Side-chain swaps in an antibody Fv designed against a Methylobacterium monooxygenase

The target is antibiotic biosynthesis monooxygenase from Methylobacterium.

Target sequence: MAFGVLLYDRFETDPPGDEYASQSRALIKRVLSMPGAVSFMGYRSVSGSPNTISITEFKTLEDVQRAAASDELKAVFKAMEASGTKPTLLIMERSPLTPEPIKAPNA

Starting heavy and light chains, each numbered sequentially: VH: QVQLKESGPGLVAPSQSLSITCTVSGFSLTSSRIHWVRQPPGKGLEWLGVIAPYDDTDYNSALMSRVSISKDNSKSQVFLKMKSLQTDDTAMYYCARQSYDDDDDYAAKFYWGQGTSVTVSS VL: QAVVTQESALTTSPGETVTLTCRSSTGAIDEWVDVNWVQEKPDHLFTGLIGGTTDRNPGVPARFSGSLIGDKAALTITGAQTEDEAIYFCALLLRTVLVFGGGTKLTVL

The two are predicted to dock like this:
């Protein structure tokens, strides 16, 4: 599995306004329609910049590489930029040392 | 302007194969998905499948052994092929574009071809 | 596989408001489900009306609106006209797949 990680700053109310939420859901649905897309998770920083990270899981590295090169995903980035968001894309895999999450042992 | 036009054989004998071409203009197949949908006489719509810009396909699970979708980006053509036709494959066949009309359009819009009639008969 | 259910037929009159509904067998239709509405007129003419549950296609009259009502999607025609007599299909865009309802025949008398 591999991941498309977007890092960006957004300036929106807390909670977000209805228009921003609606647009964000639409973009997330577009990303999840990409071949091999599995899940999406968003994170908000409470401590610094960039203040937002999103992580989209794909079945394979090839899937995320094809998505990142596609005009479909470029259109998603263009829509984000039109809304004032300038994301940086990282293509990532899990570390060989932690292929699955390492959980703290039960006490 | 955006156009989709289906062209097919009209009449096909049972057990034969069907080939329909969707010719598009006004947009690029590298940025849009094309769906195939059919409507048997007096019935509703049945989704057949879709092709994405990087040629990834997905099919109706009930038909996937008989349906194949491909395209030629340089010719602006999308192809539907079905094998082992039976009389209940008689329908109007449509291609439909899944599109986002401009940069600030967040929702997919669908644009339909005019359809082509296919009759499966001895 | 989701089964999408629509009223089989509705009758209205010119100037009336009519609402068509669309329901999924797999659960409530919420903001994460992309709902599309398409109109079929005579001689198999299909016109996309609504995408993204609420957004009109370019050139579609403002009397057509899409919404969520409870656990269903809805197409509302505010001030129906005689030319609105048609068959209306809803479709759920589930990732890559379109799942069509059975269509609603709208009669305008």
């Amino acid at each position: 599995m591999a991941f498309g990680v977007l890092l960006y700053d957004r300036f929106e109310t807390d909670p977000p306004g209805d228009e921003y939420a609606s647009q964000s859901r639409a973009l997330i649905k577009r990303v999840l329609s990409m071949p091999g897309a599995v899940s999406f998770m968003g994170y908000r920083s409470v401590s610094g910049s960039p203040n937002t990270i999103s992580i989209t899981e794909f079945k394979t590295l090839e899937d995320v590489q094809r998505a990142a090169a596609s005009d479909e995903l470029k259109a998603v980035f263009k829509a984000m930029e039109a809304s004032g968001t300038k994301p940086t894309l990282l293509i990532m895999e899990r570390s060989p040392l932690t292929p699955e999450p390492i959980k703290a042992p039960n006490a | 302007q955006v156009q989709l036009k289906e062209s097919g054989p009209g009449l096909v004998a049972p057990s034969q194969s069907l080939s329909i071409t969707c010719t598009v203009s006004g947009f690029s197949l590298t940025s849009s998905r094309i769906h195939w949908v059919r409507q048997p006489p007096g019935k509703g719509l049945e989704w057949l499948g879709v092709i994405a810009p990087y040629d990834d396909t997905d099919y109706n699970s009930a038909l996937m052994s008989r349906v194949s979708i491909s395209k030629d980006n340089s010719k602006s053509q999308v192809f539907l092929k079905m094998k082992s036709l039976q009389t209940d494959d008689t329908a109007m066949y449509y291609c439909a574009r899944q599109s986002y009309d401009d940069d600030d359009d967040y929702a997919a819009k669908f644009y339909w071809g005019q359809g082509t009639s296919v009759t499966v008969s001895s | 596989q989701a089964v999408v259910t629509q009223e089989s037929a509705l009758t209205t009159s010119p100037g009336e408001t009519v609402t068509l509904t669309c329901r999924s067998s797999t659960g409530a239709i919420d903001e994460w489900v992309d709902v599309n509405w398409v109109q079929e007129k005579p001689d198999h003419l299909f016109t996309g009306l609504i995408g993204g549950t609420t957004d009109r296609n370019p050139g579609v009259p403002a009397r057509f609106s899409g919404s969520l009502i409870g656990d269903k999607a809805a197409l509302t025609i505010t001030g129906a006209q005689t030319e609105d007599e048609a068959i209306y299909f809803c479709a759920l865009l589930l990732r890559t797949v379109l799942v069509f309802g059975g269509g609603t025949k709208l009669t305008v008398l």

All structures and outcomes here are computed predictions, and none has been tested by experiment.

Round 1 makes two swaps in the starting design, our first template: heavy D56E and light W32F. Heavy Asp56 rests on target Pro35 and forms a salt bridge with Arg66, while light Trp32 lies against target Arg25 and Ile28. Predicted affinity for the variant goes down sharply, so the template stays. No reliable bound structure emerges, and either the longer acid or the smaller ring could be responsible.

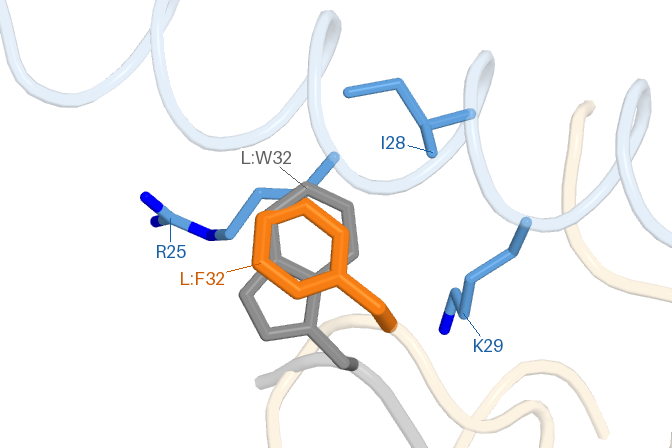
Light W32F near target Arg25, Ile28 and Lys29, with the old side chain gray, the new one orange and target residues blue. The close-ups each come from a single predicted structure, whose polar contacts are dashed; some don't hold up in repeat predictions, and the text doesn't count them.

Round 2 combines heavy D56W and Y100K, replacing the partner of target Pro35 and Arg66 and a tyrosine that leans on target Arg30. Probably, the pair leaves the antibody binding far less tightly, and it is dropped. The new contacts are uncertain, but losing an acid beside one arginine and adding a positive charge beside another could both hurt.

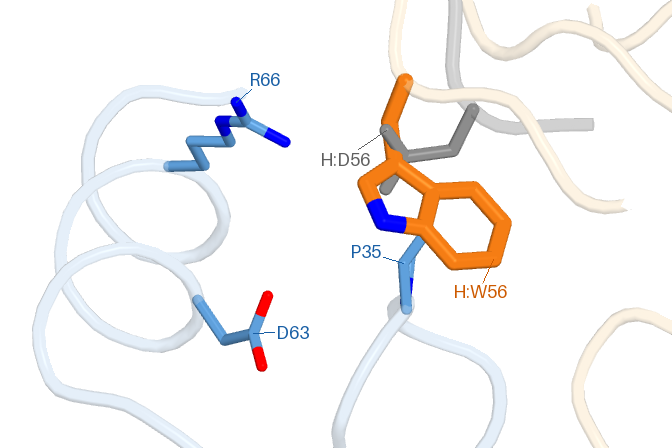
Heavy D56W beside target Pro35, Asp63 and Arg66.

Round 3 tries light E31T. Light Glu31 touches target Arg25 and hydrogen-bonds through its backbone to Lys29. The variant's affinity probably stays about level with the template, which is retained. Threonine keeps both contacts and adds a hydrogen bond to Arg25, suggesting that the negative charge is dispensable.

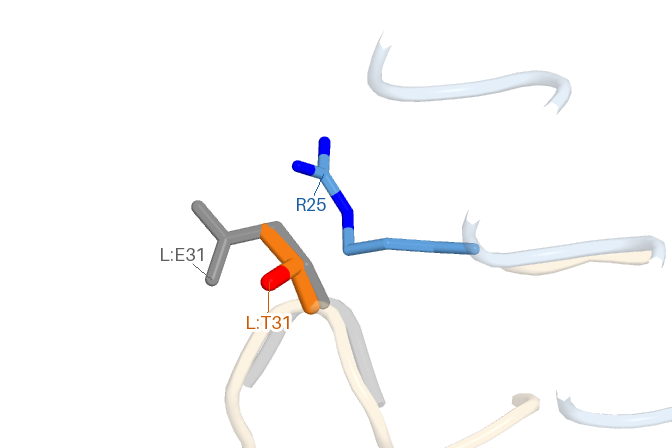
Light E31T beside target Arg25.

Round 4 pairs heavy Y100Q with light E31Y, changing the residues that meet target Arg30 and target Arg25 and Lys29, respectively. Introducing both is expected to lower binding greatly, and neither is kept. The complex cannot be modelled with confidence. Loss of the ring over Arg30 is one possible cause, and extra bulk near Arg25 is another.

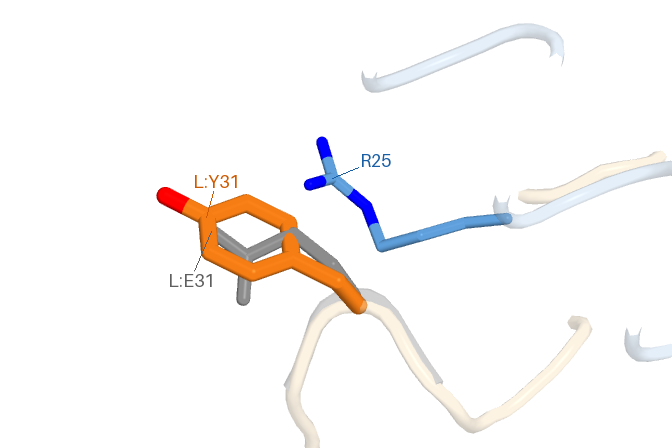
Light E31Y near target Arg25, with the variant laid onto the template's pose.

Round 5 brings heavy R33N and Y54V. Heavy Arg33 sits against target Ser33, hydrogen-bonds to its backbone and forms a salt bridge with Glu72; heavy Tyr54 contacts target Arg66 and Ser70. The prediction flags a possible large affinity loss, and the template stands. No dependable pose is found. Both replacements are shorter and may fail to reach the old partners.

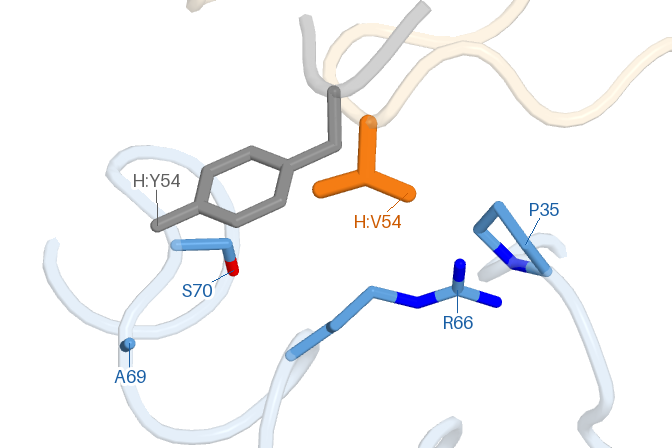
Heavy Y54V among target Pro35, Arg66, Ala69 and Ser70.

Round 6 tests heavy D103N, at an aspartate that forms a salt bridge with target Lys78. Predicted affinity stays about the same, and the swap is not adopted. Asparagine only grazes the lysine. The bridge seems to contribute little, as often happens when water competes for charged groups.

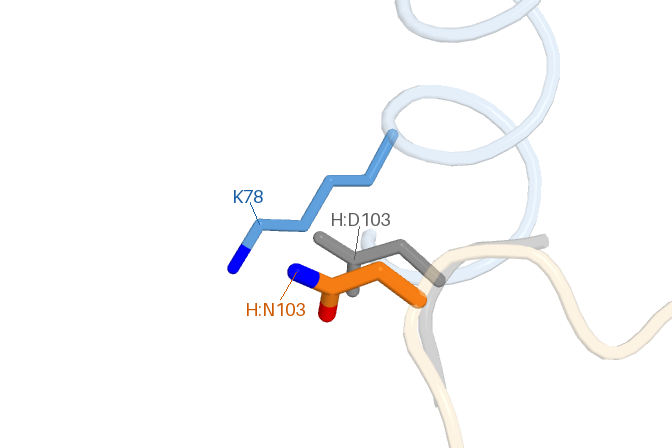
Heavy D103N beside target Lys78.

Round 7 joins heavy S31R to light R95L. Heavy Ser31 brushes target Asp71 and Glu72, and light Arg95 hydrogen-bonds to the backbone of target Ala37. The pair is predicted to leave the antibody binding much less tightly and is discarded. Its placement on the target is uncertain. Leucine's side chain cannot make that hydrogen bond, though crowding by the new arginine might also matter.

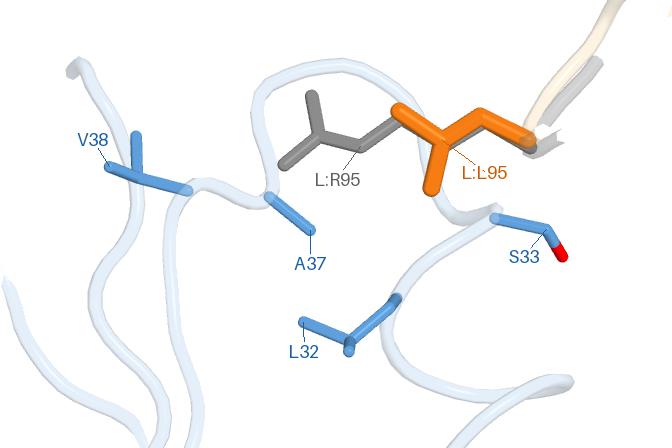
Light R95L near target Leu32, Ser33, Ala37 and Val38, with the variant laid onto the template's pose.

Round 8 makes heavy S31L and R33L, replacing the serine near target Asp71 and the arginine that holds target Ser33 and Glu72. The variant's predicted affinity sinks far below that of the template, which remains. There is no trustworthy pose to inspect, but two greasy side chains plausibly make poor neighbours for this acidic patch.

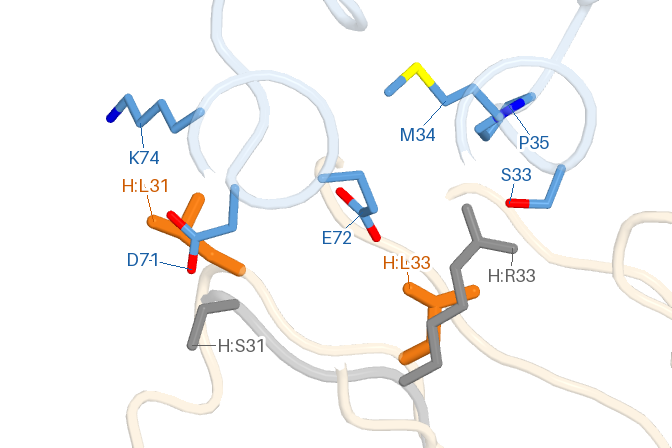
Heavy R33L and S31L near target Ser33, Pro35, Asp71 and Glu72.

Round 9 alters the third heavy-chain binding loop with D102E and D105N. Heavy Asp102 has no lasting target contact, and heavy Asp105 only skims target Arg30. Introducing the pair is expected to raise binding, and both swaps enter the template. Heavy Glu102 still has no steady partner, while heavy Asn105 lightly touches target Ala26. These contacts do not explain the gain, and neither swap can be credited alone.

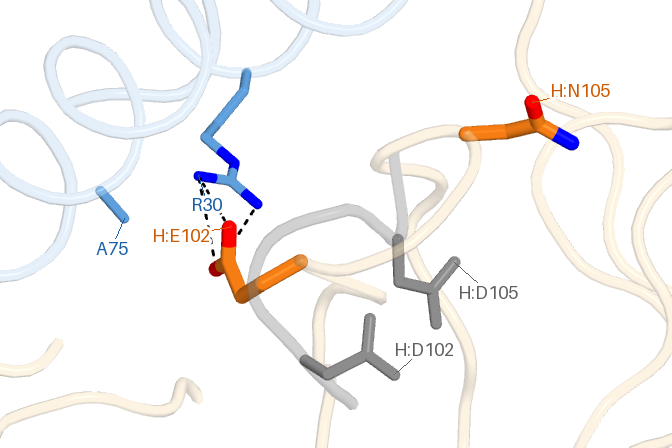
Heavy D105N and D102E with target Arg30 and Ala75, the old binder laid onto the new pose.

Round 10 tries heavy D56E by itself. The aspartate contacts target Pro35 and Arg66 and lies near the like-charged Asp63. The prediction flags a possible no-op for affinity, so aspartate stays. Glutamate preserves both the Pro35 contact and the Arg66 salt bridge. This casts suspicion on light W32F in round 1, although the template has since changed.

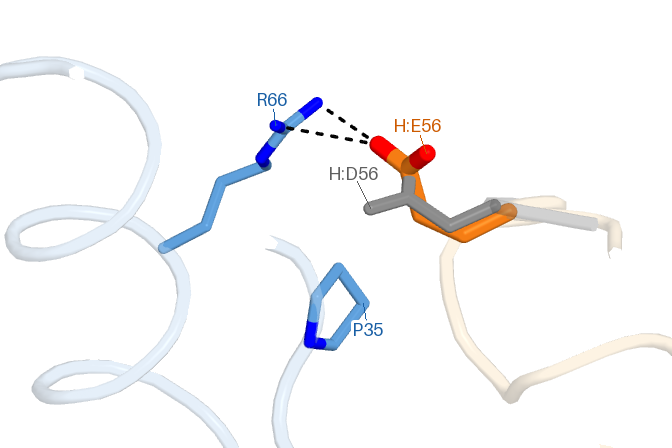
Heavy D56E beside target Pro35 and Arg66.

Round 11 combines heavy S31G and Y106Q. The serine just reaches target Asp71, whereas the tyrosine nestles against target Gln23, Leu27 and Ala79. Predicted affinity goes down, and the template is unchanged. Glycine remains marginal, and glutamine keeps Leu27 and Ala79 but trades Gln23 for a hydrogen bond to Arg30. Elsewhere, heavy Tyr100 gains a hydrogen bond to target Ser33, and heavy Tyr54 leaves target Ser70. The new bonds may not repay the loss of a broad ring, though glycine's flexibility could contribute.

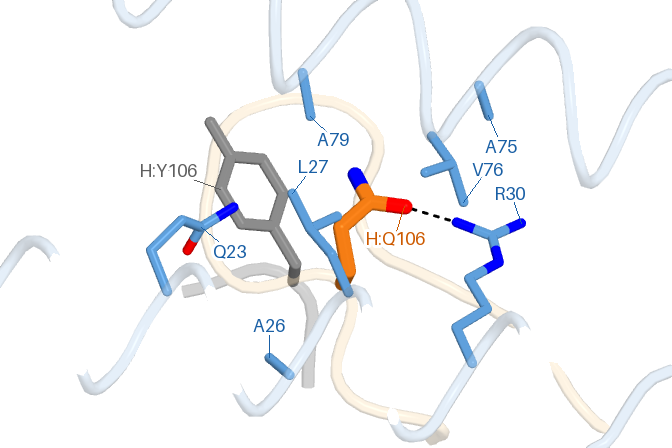
Heavy Y106Q among target Gln23, Leu27, Arg30 and Ala79.

Round 12 tests heavy A52F, where alanine scarcely reaches target Pro35. Probably, the swap leaves the antibody binding more tightly, and on that prediction it joins the template. Phenylalanine packs against Pro35, and heavy Arg33 now presses on target Glu72, while also lying near the like-charged Arg30. Aromatic faces suit proline rings, so the gain likely comes from filling unused space with a compatible surface.

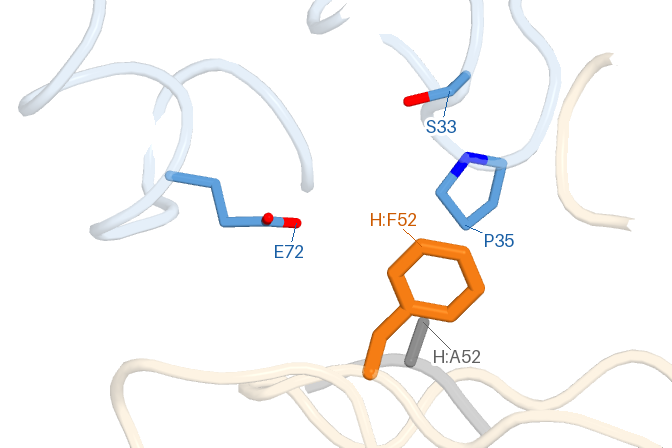
Heavy A52F near target Ser33, Pro35 and Glu72.

Round 13 pairs heavy R33G with light R95M. The heavy arginine engages target Ser33 and Glu72, and the light one hydrogen-bonds to the backbone of target Ala37 and Val38. The variant's computed affinity sinks far below the template's, and it is set aside. No convincing complex results. Neither new residue offers side-chain hydrogen bonds, a likely cost that cannot be divided between them.

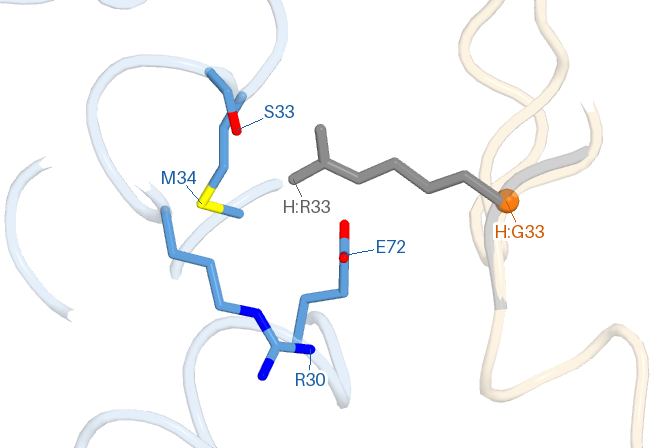
Heavy R33G near target Arg30, Ser33 and Glu72, with the variant laid onto the template's pose.

Round 14 makes heavy Y106M and light W32L. The tyrosine covers target Gln23, Leu27 and Ala79, and the tryptophan covers target Arg25 and Ile28. Introducing both is predicted to lower binding steeply, so the rings stay. Methionine contacts target Arg30 instead, while leucine keeps the tryptophan's partners. Light Glu31 gains a salt bridge to Arg25, but heavy Arg33, Asp56 and Asp104 lose interactions with target Ser33, Pro35 and Gln23, respectively. One or both rings may help seat the whole antibody.

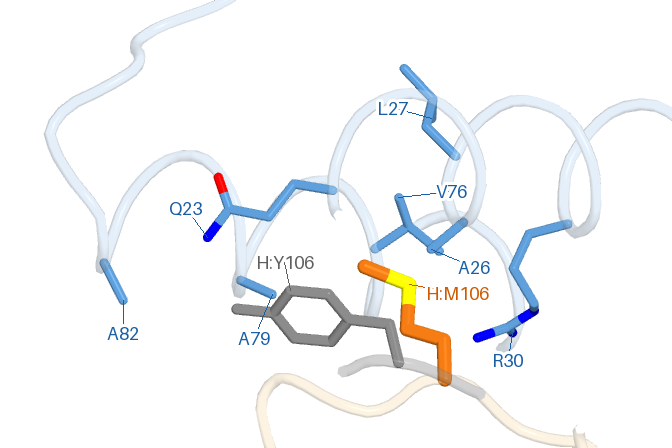
Heavy Y106M among target Gln23, Leu27, Arg30 and Ala79.

Round 15 brings light E31Q and D34K. The glutamate meets target Arg25 and Lys29, and the aspartate has a glancing contact with Lys29. The prediction flags a possible large affinity loss, and neither swap is kept. The pose is unresolved. Since threonine is tolerated at light position 31, repulsion between the new lysine and target Lys29 is a reasonable, unproven explanation.

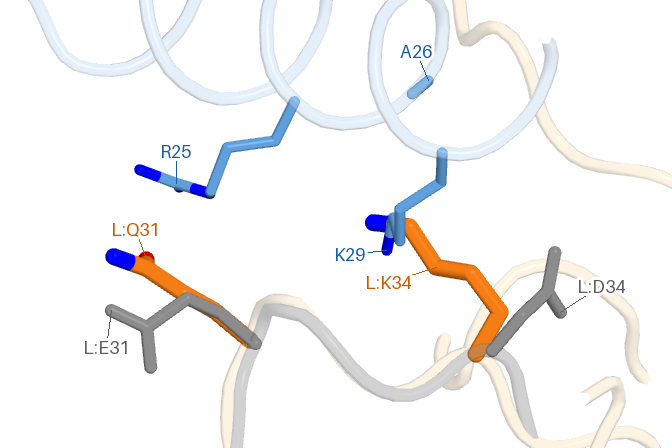
Light E31Q and D34K near target Arg25, Ala26 and Lys29, with the variant laid onto the template's pose.

Round 16 combines heavy P53R and Y100F, at residues resting on target Glu72 and Arg30, respectively. Predicted affinity goes down sharply, and the template holds. No reliable contacts are available to explain it. Arginine might seem to suit Glu72, but proline may shape the loop, and the tyrosine's hydroxyl could also matter.

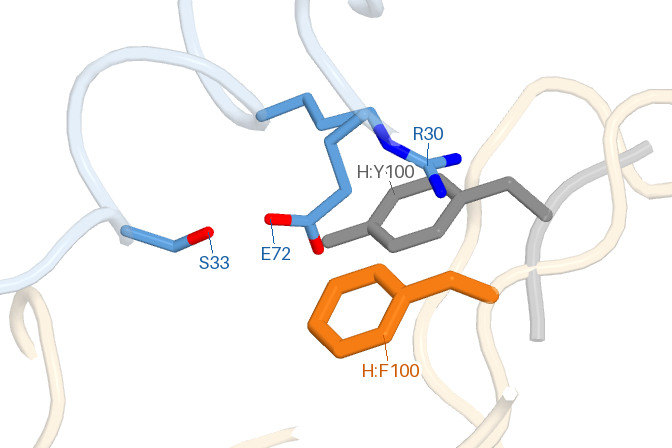
Heavy Y100F near target Arg30, Ser33 and Glu72.

Round 17 tries heavy P53E alone, again replacing the proline against target Glu72. The swap is predicted to leave the antibody binding less tightly and is rejected. Glutamate still touches Glu72, putting two negative charges together. Heavy Arg33 loses its packing on Glu72, and heavy Asp104 its backbone hydrogen bond to target Gln23. Repulsion and a changed loop shape are both plausible causes.

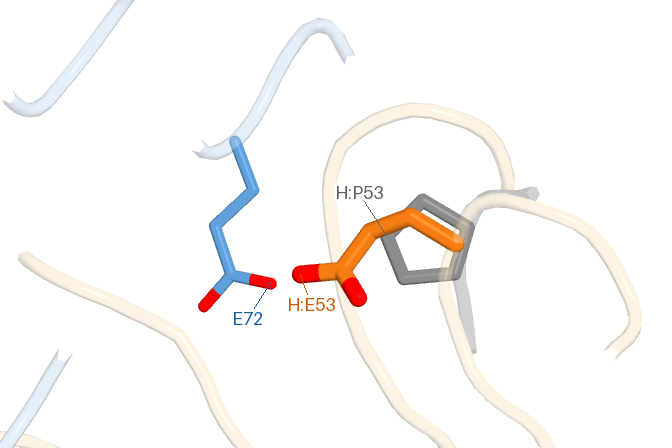
Heavy P53E beside target Glu72.

Round 18 tests heavy Y54D, where tyrosine now lies across target Pro35 and Ser70. The variant's predicted affinity sinks below the template's, so tyrosine stays. Aspartate forms a salt bridge with target Arg66, but the ring's contacts vanish, heavy Asp56 slips off Pro35, and heavy Asp104 loses its bond to target Gln23. Packing appears to be worth more here than another charge pair.

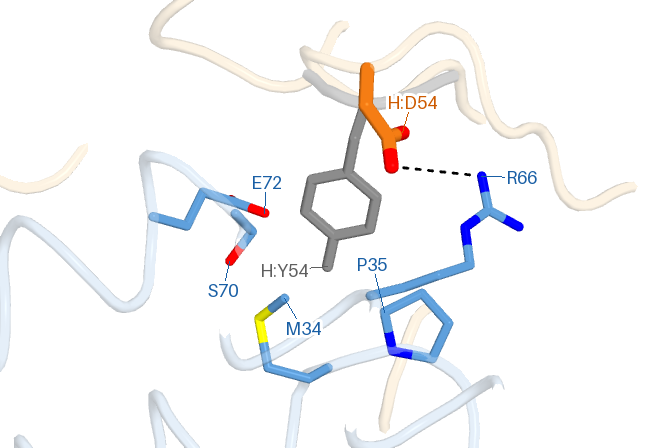
Heavy Y54D among target Pro35, Arg66, Ser70 and Glu72.

The best design carries heavy A52F, D102E and D105N, and is predicted to bind far better than the starting antibody.

Its sequence: VH: QVQLKESGPGLVAPSQSLSITCTVSGFSLTSSRIHWVRQPPGKGLEWLGVIFPYDDTDYNSALMSRVSISKDNSKSQVFLKMKSLQTDDTAMYYCARQSYDEDDNYAAKFYWGQGTSVTVSS VL: QAVVTQESALTTSPGETVTLTCRSSTGAIDEWVDVNWVQEKPDHLFTGLIGGTTDRNPGVPARFSGSLIGDKAALTITGAQTEDEAIYFCALLLRTVLVFGGGTKLTVL

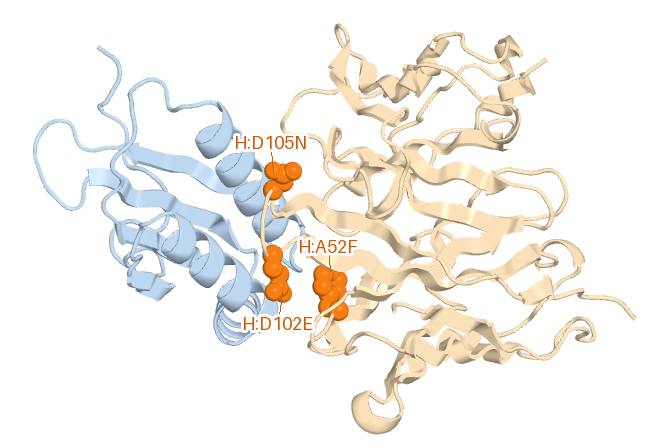
The whole final complex, with the target pale blue, the binder pale orange and the side chains of heavy A52F, D102E and D105N as orange spheres.

Against this target, the predictions favor aromatic packing around target Pro35, with single swaps supporting heavy Phe52 and Tyr54. Nearby, they favor heavy Pro53 against target Glu72 and accept either acid at heavy position 56 facing target Arg66. Heavy Glu102 and Asn105 are favored as a pair, for unclear reasons.

Evidence from paired swaps, which is less certain, favors keeping heavy Tyr100 on target Arg30, heavy Tyr106 on target Gln23, Leu27 and Ala79, and light Trp32 on target Arg25 and Ile28. It also favors long hydrogen-bond donors: heavy Arg33 for target Ser33 and Glu72, and light Arg95 for the target backbone at Ala37 and Val38.

Light position 31 tolerates threonine, and heavy position 103 tolerates asparagine. Otherwise, the predictions favor designs that avoid shrinking the interface rings, removing those arginines, adding an acid against target Glu72, or giving up good packing for a salt bridge.